User: The target is NrdH-redoxin from Bacillota: MAHKVEVYVQPGCADCRQAEEFLRELGIPFESYDVTADPEAYDRLVNRYESRVTATVVIDGQVFRGFGRNREAIARALQD

The starting nanobody, numbered sequentially along its chain, is: QVQLVESGGGLVQAGGSLRLSCAASGSTYSYGLMGWYRQAPGKQRELVAAINRDGIPYYADSVKGRFTISRDNAKNTVYLQMNSLKPGDTAVYYCNLFGSIRFGLDNYWGQGTQVTVSS

Modelled complex:
């Protein structure tokens, strides 16, 4: 089944680059949102997903606050 | 620590104007995004306007053409000029400054300032 994957990022964020590279290497389509340029993406990150961290990865509505610390969990979520 | 001071709210007749300001103190840090939210009784807090570091503004559809956001980076202050006010603009207005996530800081909220628009 295809997943709905969103990545919330900001410029200069190494964890964000690693998240995007990981998804690209797995061939997983995703939407990337720069929260410093897109106020609606910022609003979703802070208020809907209650995250203070980039990268934040959202997979089918499940929120992972930080990529590196959640790499294994994210990989498992994408295997379903 | 960053401290936010909001001002400019109050009671105004429909069709009138108010200018909100929000000053950040305690840091010389340049914020990437500065903005205003509002919350009316019984409603969720909603994004009203925001302005990024490059001065590019965003406005909710309900306020486009009536509200103007601006920032003064030297004073770490964001302004919201509200013209042609309607009773539906009645709410508590909160300023929100987005700091660098790299420092474990994500955002700062003011205490809120009441705006009441009477018919």
């Amino acid at each position: 089944m295809a997943h709905k994957v969103e990545v919330y990022v900001q410029p200069g964020c190494a964890d964000c680059r690693q998240a995007e590279e990981f998804l690209r290497e797995l061939g997983i389509p995703f939407e990337s949102y720069d929260v410093t340029a897109d106020p609606e993406a910022y609003d979703r990150l802070v208020n809907r997903y209650e995250s203070r961290v980039t990268a934040t990865v959202v997979i089918d509505g499940q929120v992972f606050r930080g990529f590196g610390r959640n790499r294994e969990a994210i990989a498992r979520a994408l295997q379903d | 620590q960053v401290q936010l001071v909001e001002s400019g709210g109050g009671l105004v007749q429909a069709g009138g104007s108010l200018r909100l300001s929000c000053a950040a103190s305690g840091s010389t840090y340049s914020y990437g995004l500065m903005g205003w939210y509002r919350q009316a009784p019984g409603k969720q807090r909603e994004l009203v306007a925001a302005i990024n570091r490059d001065g590019i503004p965003y406005y909710a559809d309900s306020v486009k053409g009536r509200f103007t956001i601006s920032r003064d980076n030297a004073k770490n202050t964001v302004y919201l000029q509200m013209n042609s006010l309607k009773p539906g603009d009645t709410a508590v207005y909160y300023c929100n400054l987005f700091g660098s996530i790299r420092f474990g800081l994500d955002n700062y909220w003011g205490q809120g300032t009441q705006v009441t628009v009477s018919s």

All structures and binding outcomes here are computed predictions, not assay results.

For the binder's Phe98Ala + Ile101Arg variant, which way does binding move?

Reply: Neither way: predicted binding stays about the same. These CDR3 substitutions remove an aromatic ring and add a positive charge. Neither version of the binder can be placed reliably on the target, so no contacts explain the result. The starting nanobody remains the parent sequence, the one the next step builds on.

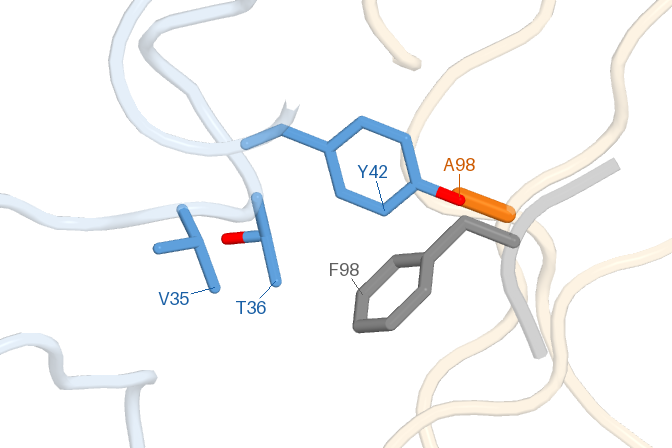
Binder Phe98Ala is shown with target Val35, Thr36 and Tyr42, with the old side chain gray, the new one orange and target residues blue. These views use one predicted model apiece and draw its polar contacts as dashes; the text counts only contacts that most of the models share.

User: Does Met34Val + Tyr58Asn impair binding?

Reply: Yes, predicted binding is impaired. Both side chains shrink, at position 34 in CDR1 and position 58 in CDR2. With no trustworthy binding geometry before or after, the cause is unclear, and the pair is dropped.

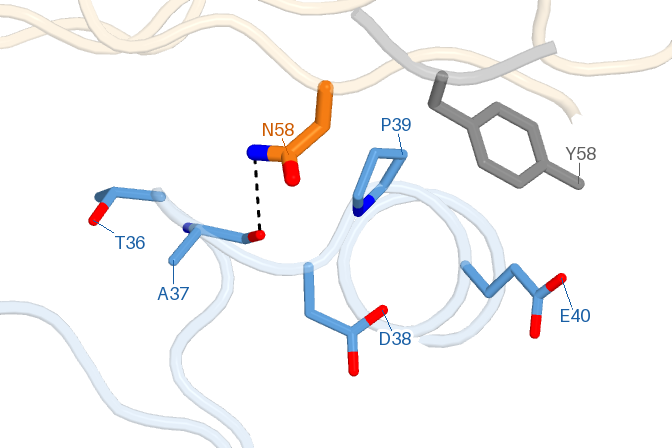
Binder Tyr58Asn is shown with the target stretch from Thr36 to Glu40.

User: What does Tyr58Asn + Asn107Gln do to the interaction?

Reply: It loosens the modelled interaction. The CDR2 ring goes again, this time alongside a longer amide side chain in CDR3. The binder's placement is still too uncertain to offer an explanation, and the parent sequence stands.

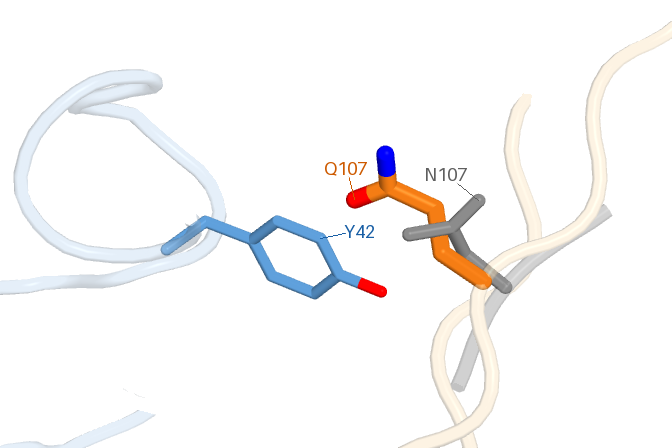
Binder Asn107Gln is shown with target Tyr42, with the old binder laid onto the new pose.

User: For Tyr58Asn alone, what is the direction of any change?

Reply: Downward: predicted binding deteriorates, so Tyr58 stays. This isolates the substitution shared by the previous two steps and suggests that it contributes to both losses. Asparagine remains polar but lacks tyrosine's reach and flat surface, though no dependable contacts show which matters here.

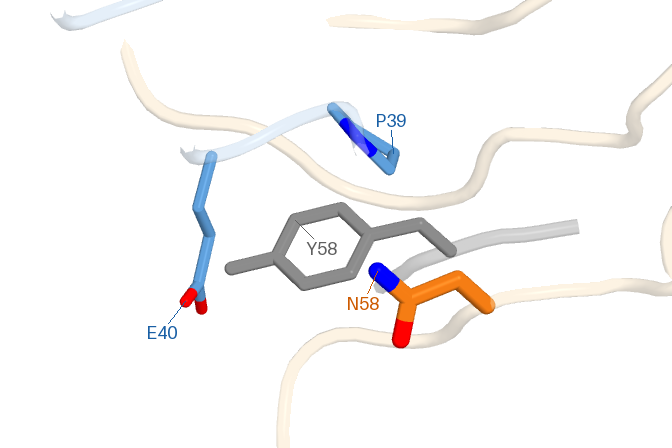
Binder Tyr58Asn is shown with target Pro39 and Glu40.

User: Does Asp106Tyr + Asn107Gln impair binding?

Reply: No, it improves predicted binding, and the variant becomes the parent sequence. The binder now adopts a well-defined position. In CDR3, Gln107 hydrogen-bonds to target Tyr42 and Asn47 and rests against Tyr42 and Val46, all helical residues. Binder Tyr106 only grazes target Tyr42 and Arg52.

Glutamine's extra length may let its amide reach the helix, and removing aspartate may help near a surface with several acidic residues. Neither substitution can take the credit alone.

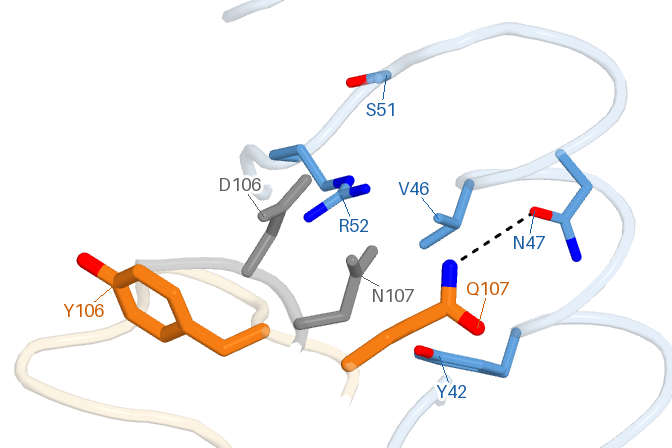
Binder Asp106Tyr + Asn107Gln is shown with target Tyr42, Val46, Asn47 and Arg52.

User: Say what Leu105Asp does to the interaction.

Reply: It is predicted to loosen it. Leu105 in CDR3 lies against target Val35 and Arg52, and its backbone hydrogen-bonds to that of Arg52. With aspartate, the binder loses its clear placement. An acid near arginine might look attractive, but this spot probably needs nonpolar packing, and burying a charge is costly. Leu105 is kept.

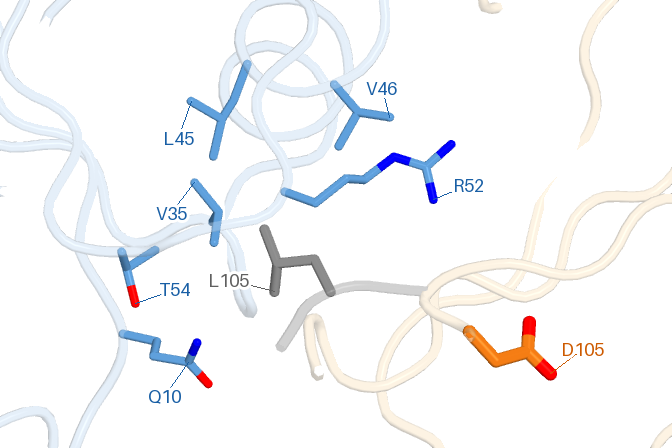
Binder Leu105Asp is laid onto the earlier design's pose, with target Val35, Leu45, Val46 and Arg52.

User: Which way, if any, does binding move with Phe98Arg + Tyr106Ser?

Reply: Sharply downward in the predictions. In the parent's CDR3, Phe98 packs against target Thr36 and Tyr42, while Tyr106 makes only glancing contact. The variant has no reliable docking arrangement and is discarded. Putting a charge into the ring's packing site is a plausible cause, but the serine may contribute too.

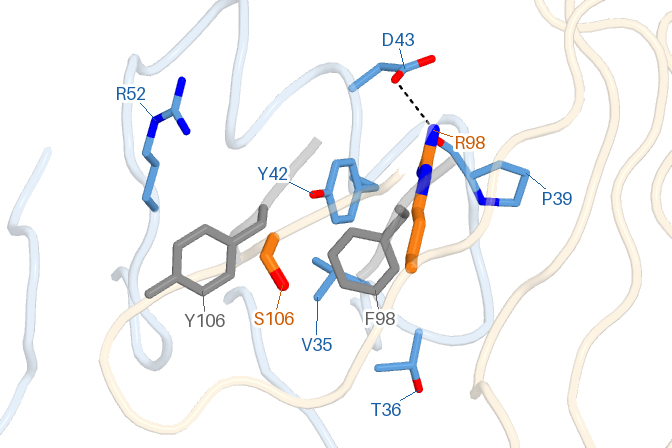
Binder Phe98Arg + Tyr106Ser is shown with target residues including Thr36, Tyr42 and Arg52.

User: Is binding impaired by Phe103Tyr + Leu105Ala?

Reply: Yes, it is expected to weaken. Phe103 in CDR3 covers target loop residues Gln10, Gly12 and Cys13, and its backbone hydrogen-bonds to Gln10. The variant adds a hydroxyl to that ring and trims away most of the leucine that meets target Val35 and Arg52. Its placement becomes uncertain, and either change could be responsible. Neither is retained.

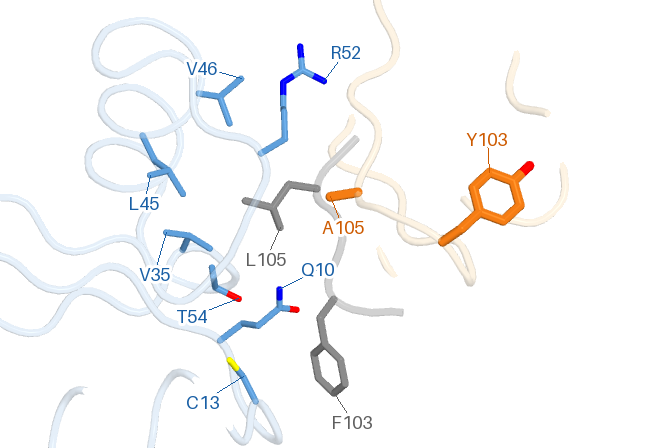
Binder Phe103Tyr + Leu105Ala is laid onto the earlier design's pose, with target Gln10, Cys13, Val35 and Arg52.

User: What does Gly32Val do to the interaction?

Reply: It tightens the predicted interaction. Gly32 in CDR1 has no consistent contact, whereas valine sits against target Thr36. Elsewhere, binder Leu105 loses its contact with target Val35. The gain probably comes from giving the threonine a small nonpolar partner, and replacing glycine may also make CDR1 less flexible. Val32 joins the parent sequence.

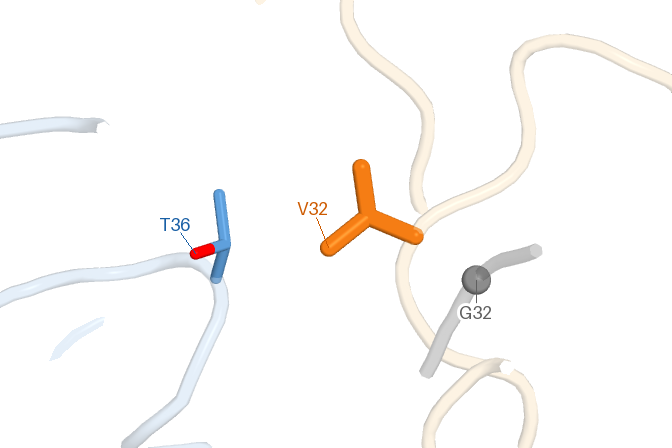
Binder Gly32Val is shown with target Thr36.

User: For Tyr58Leu + Ser100Val, indicate the direction of any change.

Reply: Downward: computed binding deteriorates greatly. Binder Tyr58 lies against target Pro39 and Glu40 and hydrogen-bonds to Glu40, while Ser100 in CDR3 hydrogen-bonds to target Gln10. Neither new side chain can form such a bond, which may be why no convincing complex emerges. The tyrosine's contacts also suggest a reason for the earlier Tyr58Asn loss. The parent sequence is unchanged.

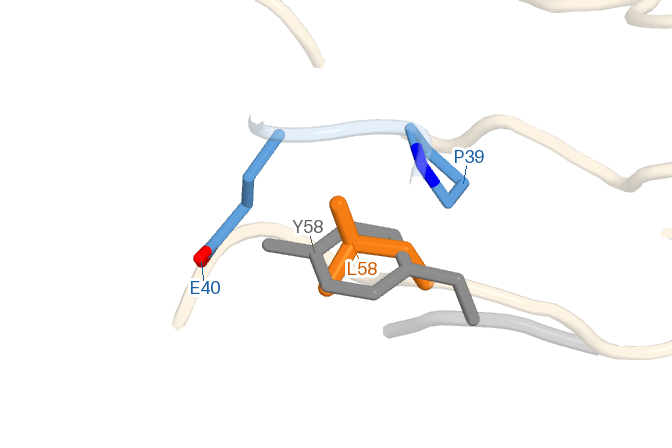
Binder Tyr58Leu is shown with target Pro39 and Glu40.

User: Does Phe98Thr + Phe103Tyr impair binding?

Reply: Yes, predicted binding is severely impaired, and the pair is dropped. In the parent, Phe98 meets target Tyr42 and Phe103 meets the target loop around Gly12. The variant's contacts cannot be assigned reliably. Both substitutions bring a hydroxyl into a packing site, which may be costly without a hydrogen-bond partner, but their effects are not separated.

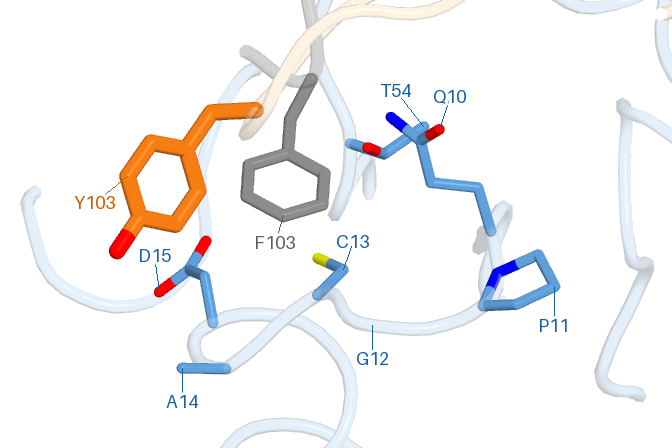
Binder Phe103Tyr is shown with target Gln10 through Asp15 and Thr54.

User: Say what Phe98Leu + Ser100Leu does to the interaction.

Reply: It greatly loosens the modelled interaction. The binder gives up the ring against target Tyr42 and the hydroxyl that bonds to target Gln10, and it no longer settles into a clear position. Both nonpolar replacements of binder Ser100 accompany large losses, hinting that a small polar residue suits that spot, though each comes with another substitution. The parent sequence stays.

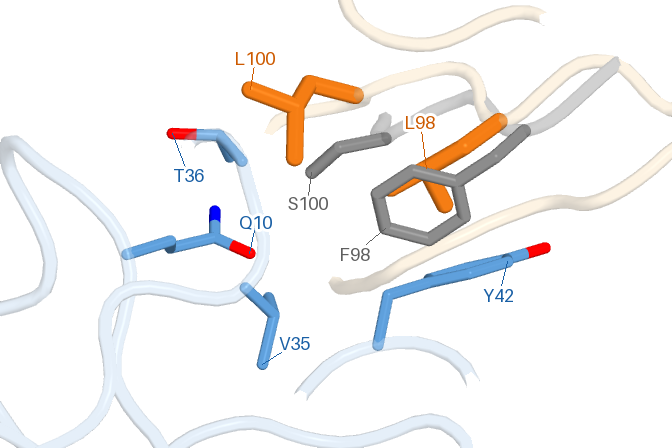
Binder Phe98Leu + Ser100Leu is shown with target Gln10, Val35, Thr36 and Tyr42.

User: For Leu33Phe + Phe98Ala, which way does binding move?

Reply: Upward: predicted binding improves greatly, and both substitutions enter the parent sequence. Leu33 in CDR1 touches target Pro39 and Tyr42. Phenylalanine keeps those contacts and extends across target loop residues Thr36, Ala37 and Asp38. Binder Ala98, despite its size, still meets target Tyr42.

Elsewhere in the binder, framework Leu47 gains contact with target Asp43, Leu105 regains target Val35, and Gln107 trades its hydrogen bond to target Asn47 for packing against Tyr42.

Shrinking position 98 may make room for a ring at 33, where it covers more of the target. That is an inference, since neither substitution appears alone, and Phe98Ala brings no gain when paired with Ile101Arg.

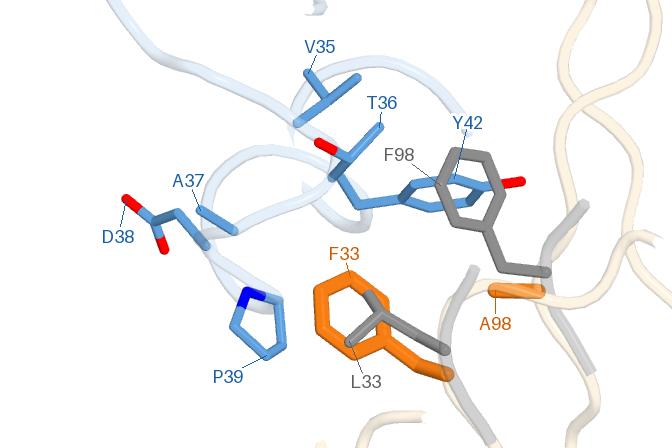
Binder Leu33Phe + Phe98Ala is shown with target Val35 through Pro39 and Tyr42.

User: Does Phe33Met + Ala98Trp impair binding?

Reply: Yes, predicted binding falls steeply. Binder Met33 keeps target Thr36, Ala37 and Pro39 but loses Asp38 and Tyr42, while binder Trp98 touches target Pro39 as well as Tyr42. Binder Gln107 recovers its bond to target Asn47 but stops packing against Tyr42. Also lost are binder Gly99's backbone hydrogen bond to target Tyr42 and binder Leu47's contact with target Asp43.

The bulky indole may disturb the fit around the target tyrosine, and flexible methionine may be a poor stand-in for a flat ring. The pair is discarded.

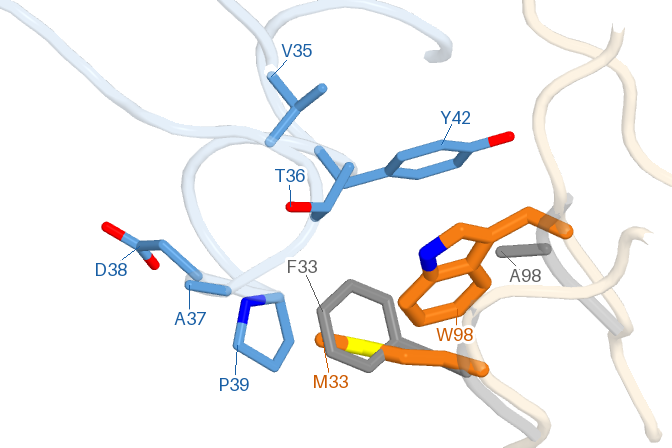
Binder Phe33Met + Ala98Trp is shown with target Val35 through Pro39 and Tyr42.

User: What does Phe33Tyr + Leu105Val do to the interaction?

Reply: It loosens the predicted interaction considerably, so the parent sequence stands. Binder Tyr33 hydrogen-bonds to the target backbone from Val35 to Asp38 but stops packing against Ala37 and Asp38. Binder Val105 keeps leucine's contacts with target Tyr42 and Arg52 but exchanges Val35 and Val46 for Leu45.

Binder Phe103 leaves target Gln10 and forms a backbone bond with Thr54, while binder Gly104 picks up a backbone bond to Gln10. Framework Tyr37 loses its bond to target Asn47. The new hydrogen bonds apparently do not repay the lost contacts, perhaps because polar groups must shed water to form them.

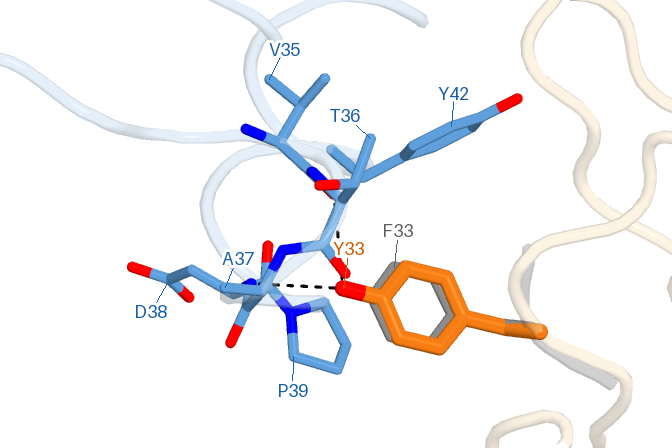
Binder Phe33Tyr is shown with target Val35 through Pro39 and Tyr42.

User: For Phe33Gly + Phe103Ile, what is the direction of any change?

Reply: Downward, with a large predicted loss. Binder Gly33 makes no lasting contact. Binder Ile103 forms a backbone bond with target Thr54 but loses the hold on Gln10, Gly12 and Cys13. Binder Leu47 also leaves target Pro39.

New contacts link binder Val32, Asn52 and Arg102 to target Tyr42, Ala37 and Gln10, respectively, but they seem unable to replace two aromatic surfaces. Neither substitution is kept.

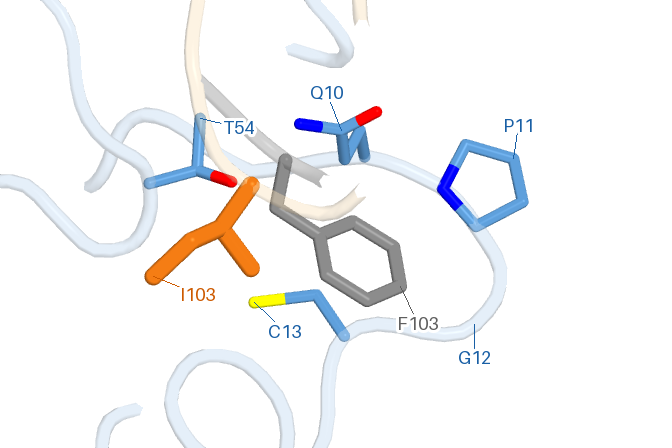
Binder Phe103Ile is shown with target Gln10 through Cys13 and Thr54.

User: Which design is best overall?

Reply: The one carrying Gly32Val + Leu33Phe + Phe98Ala + Asp106Tyr + Asn107Gln. It has a confidently modelled interface and is predicted to bind far better than the starting nanobody.

Its sequence is: QVQLVESGGGLVQAGGSLRLSCAASGSTYSYVFMGWYRQAPGKQRELVAAINRDGIPYYADSVKGRFTISRDNAKNTVYLQMNSLKPGDTAVYYCNLAGSIRFGLYQYWGQGTQVTVSS

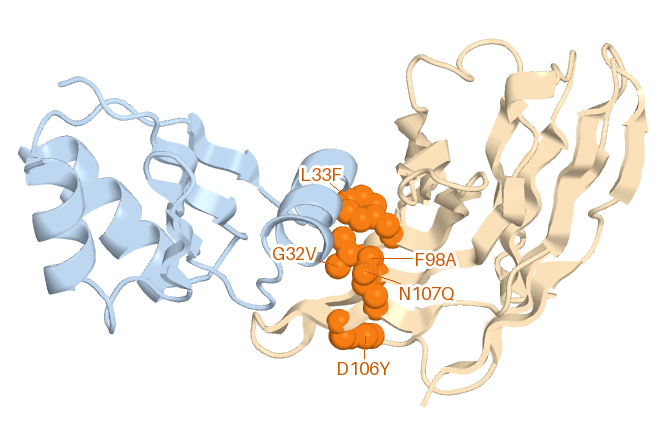
The whole final complex is shown with the target pale blue, the binder pale orange and side chains that differ from the start as orange spheres.

User: What does this target want from a binder?

Reply: The predictions favor close packing around target Tyr42 and the nearby loops. In the binder, that means phenylalanine at 33 paired with a small alanine at 98, valine at 32 against target Thr36, and glutamine at 107 along the helix. Nonpolar Leu105 spans target Val35, Tyr42, Val46 and Arg52, and aromatic Phe103 covers the target loop from Gln10 to Cys13.

Hydrogen bonds complete the fit: binder Tyr58 to target Glu40, binder Ser100 to target Gln10, framework Tyr37 to target Asp43 and Asn47, and the backbones of binder Gly99 and Tyr106 to target Tyr42.

The clearest things to avoid are asparagine at binder position 58 and aspartate at 105, each unfavorable alone. From paired substitutions only, the predictions also disfavor replacing Phe33 or Phe103, even with tyrosine, shortening Leu105, making position 100 nonpolar, and putting a charged or very bulky residue at 98.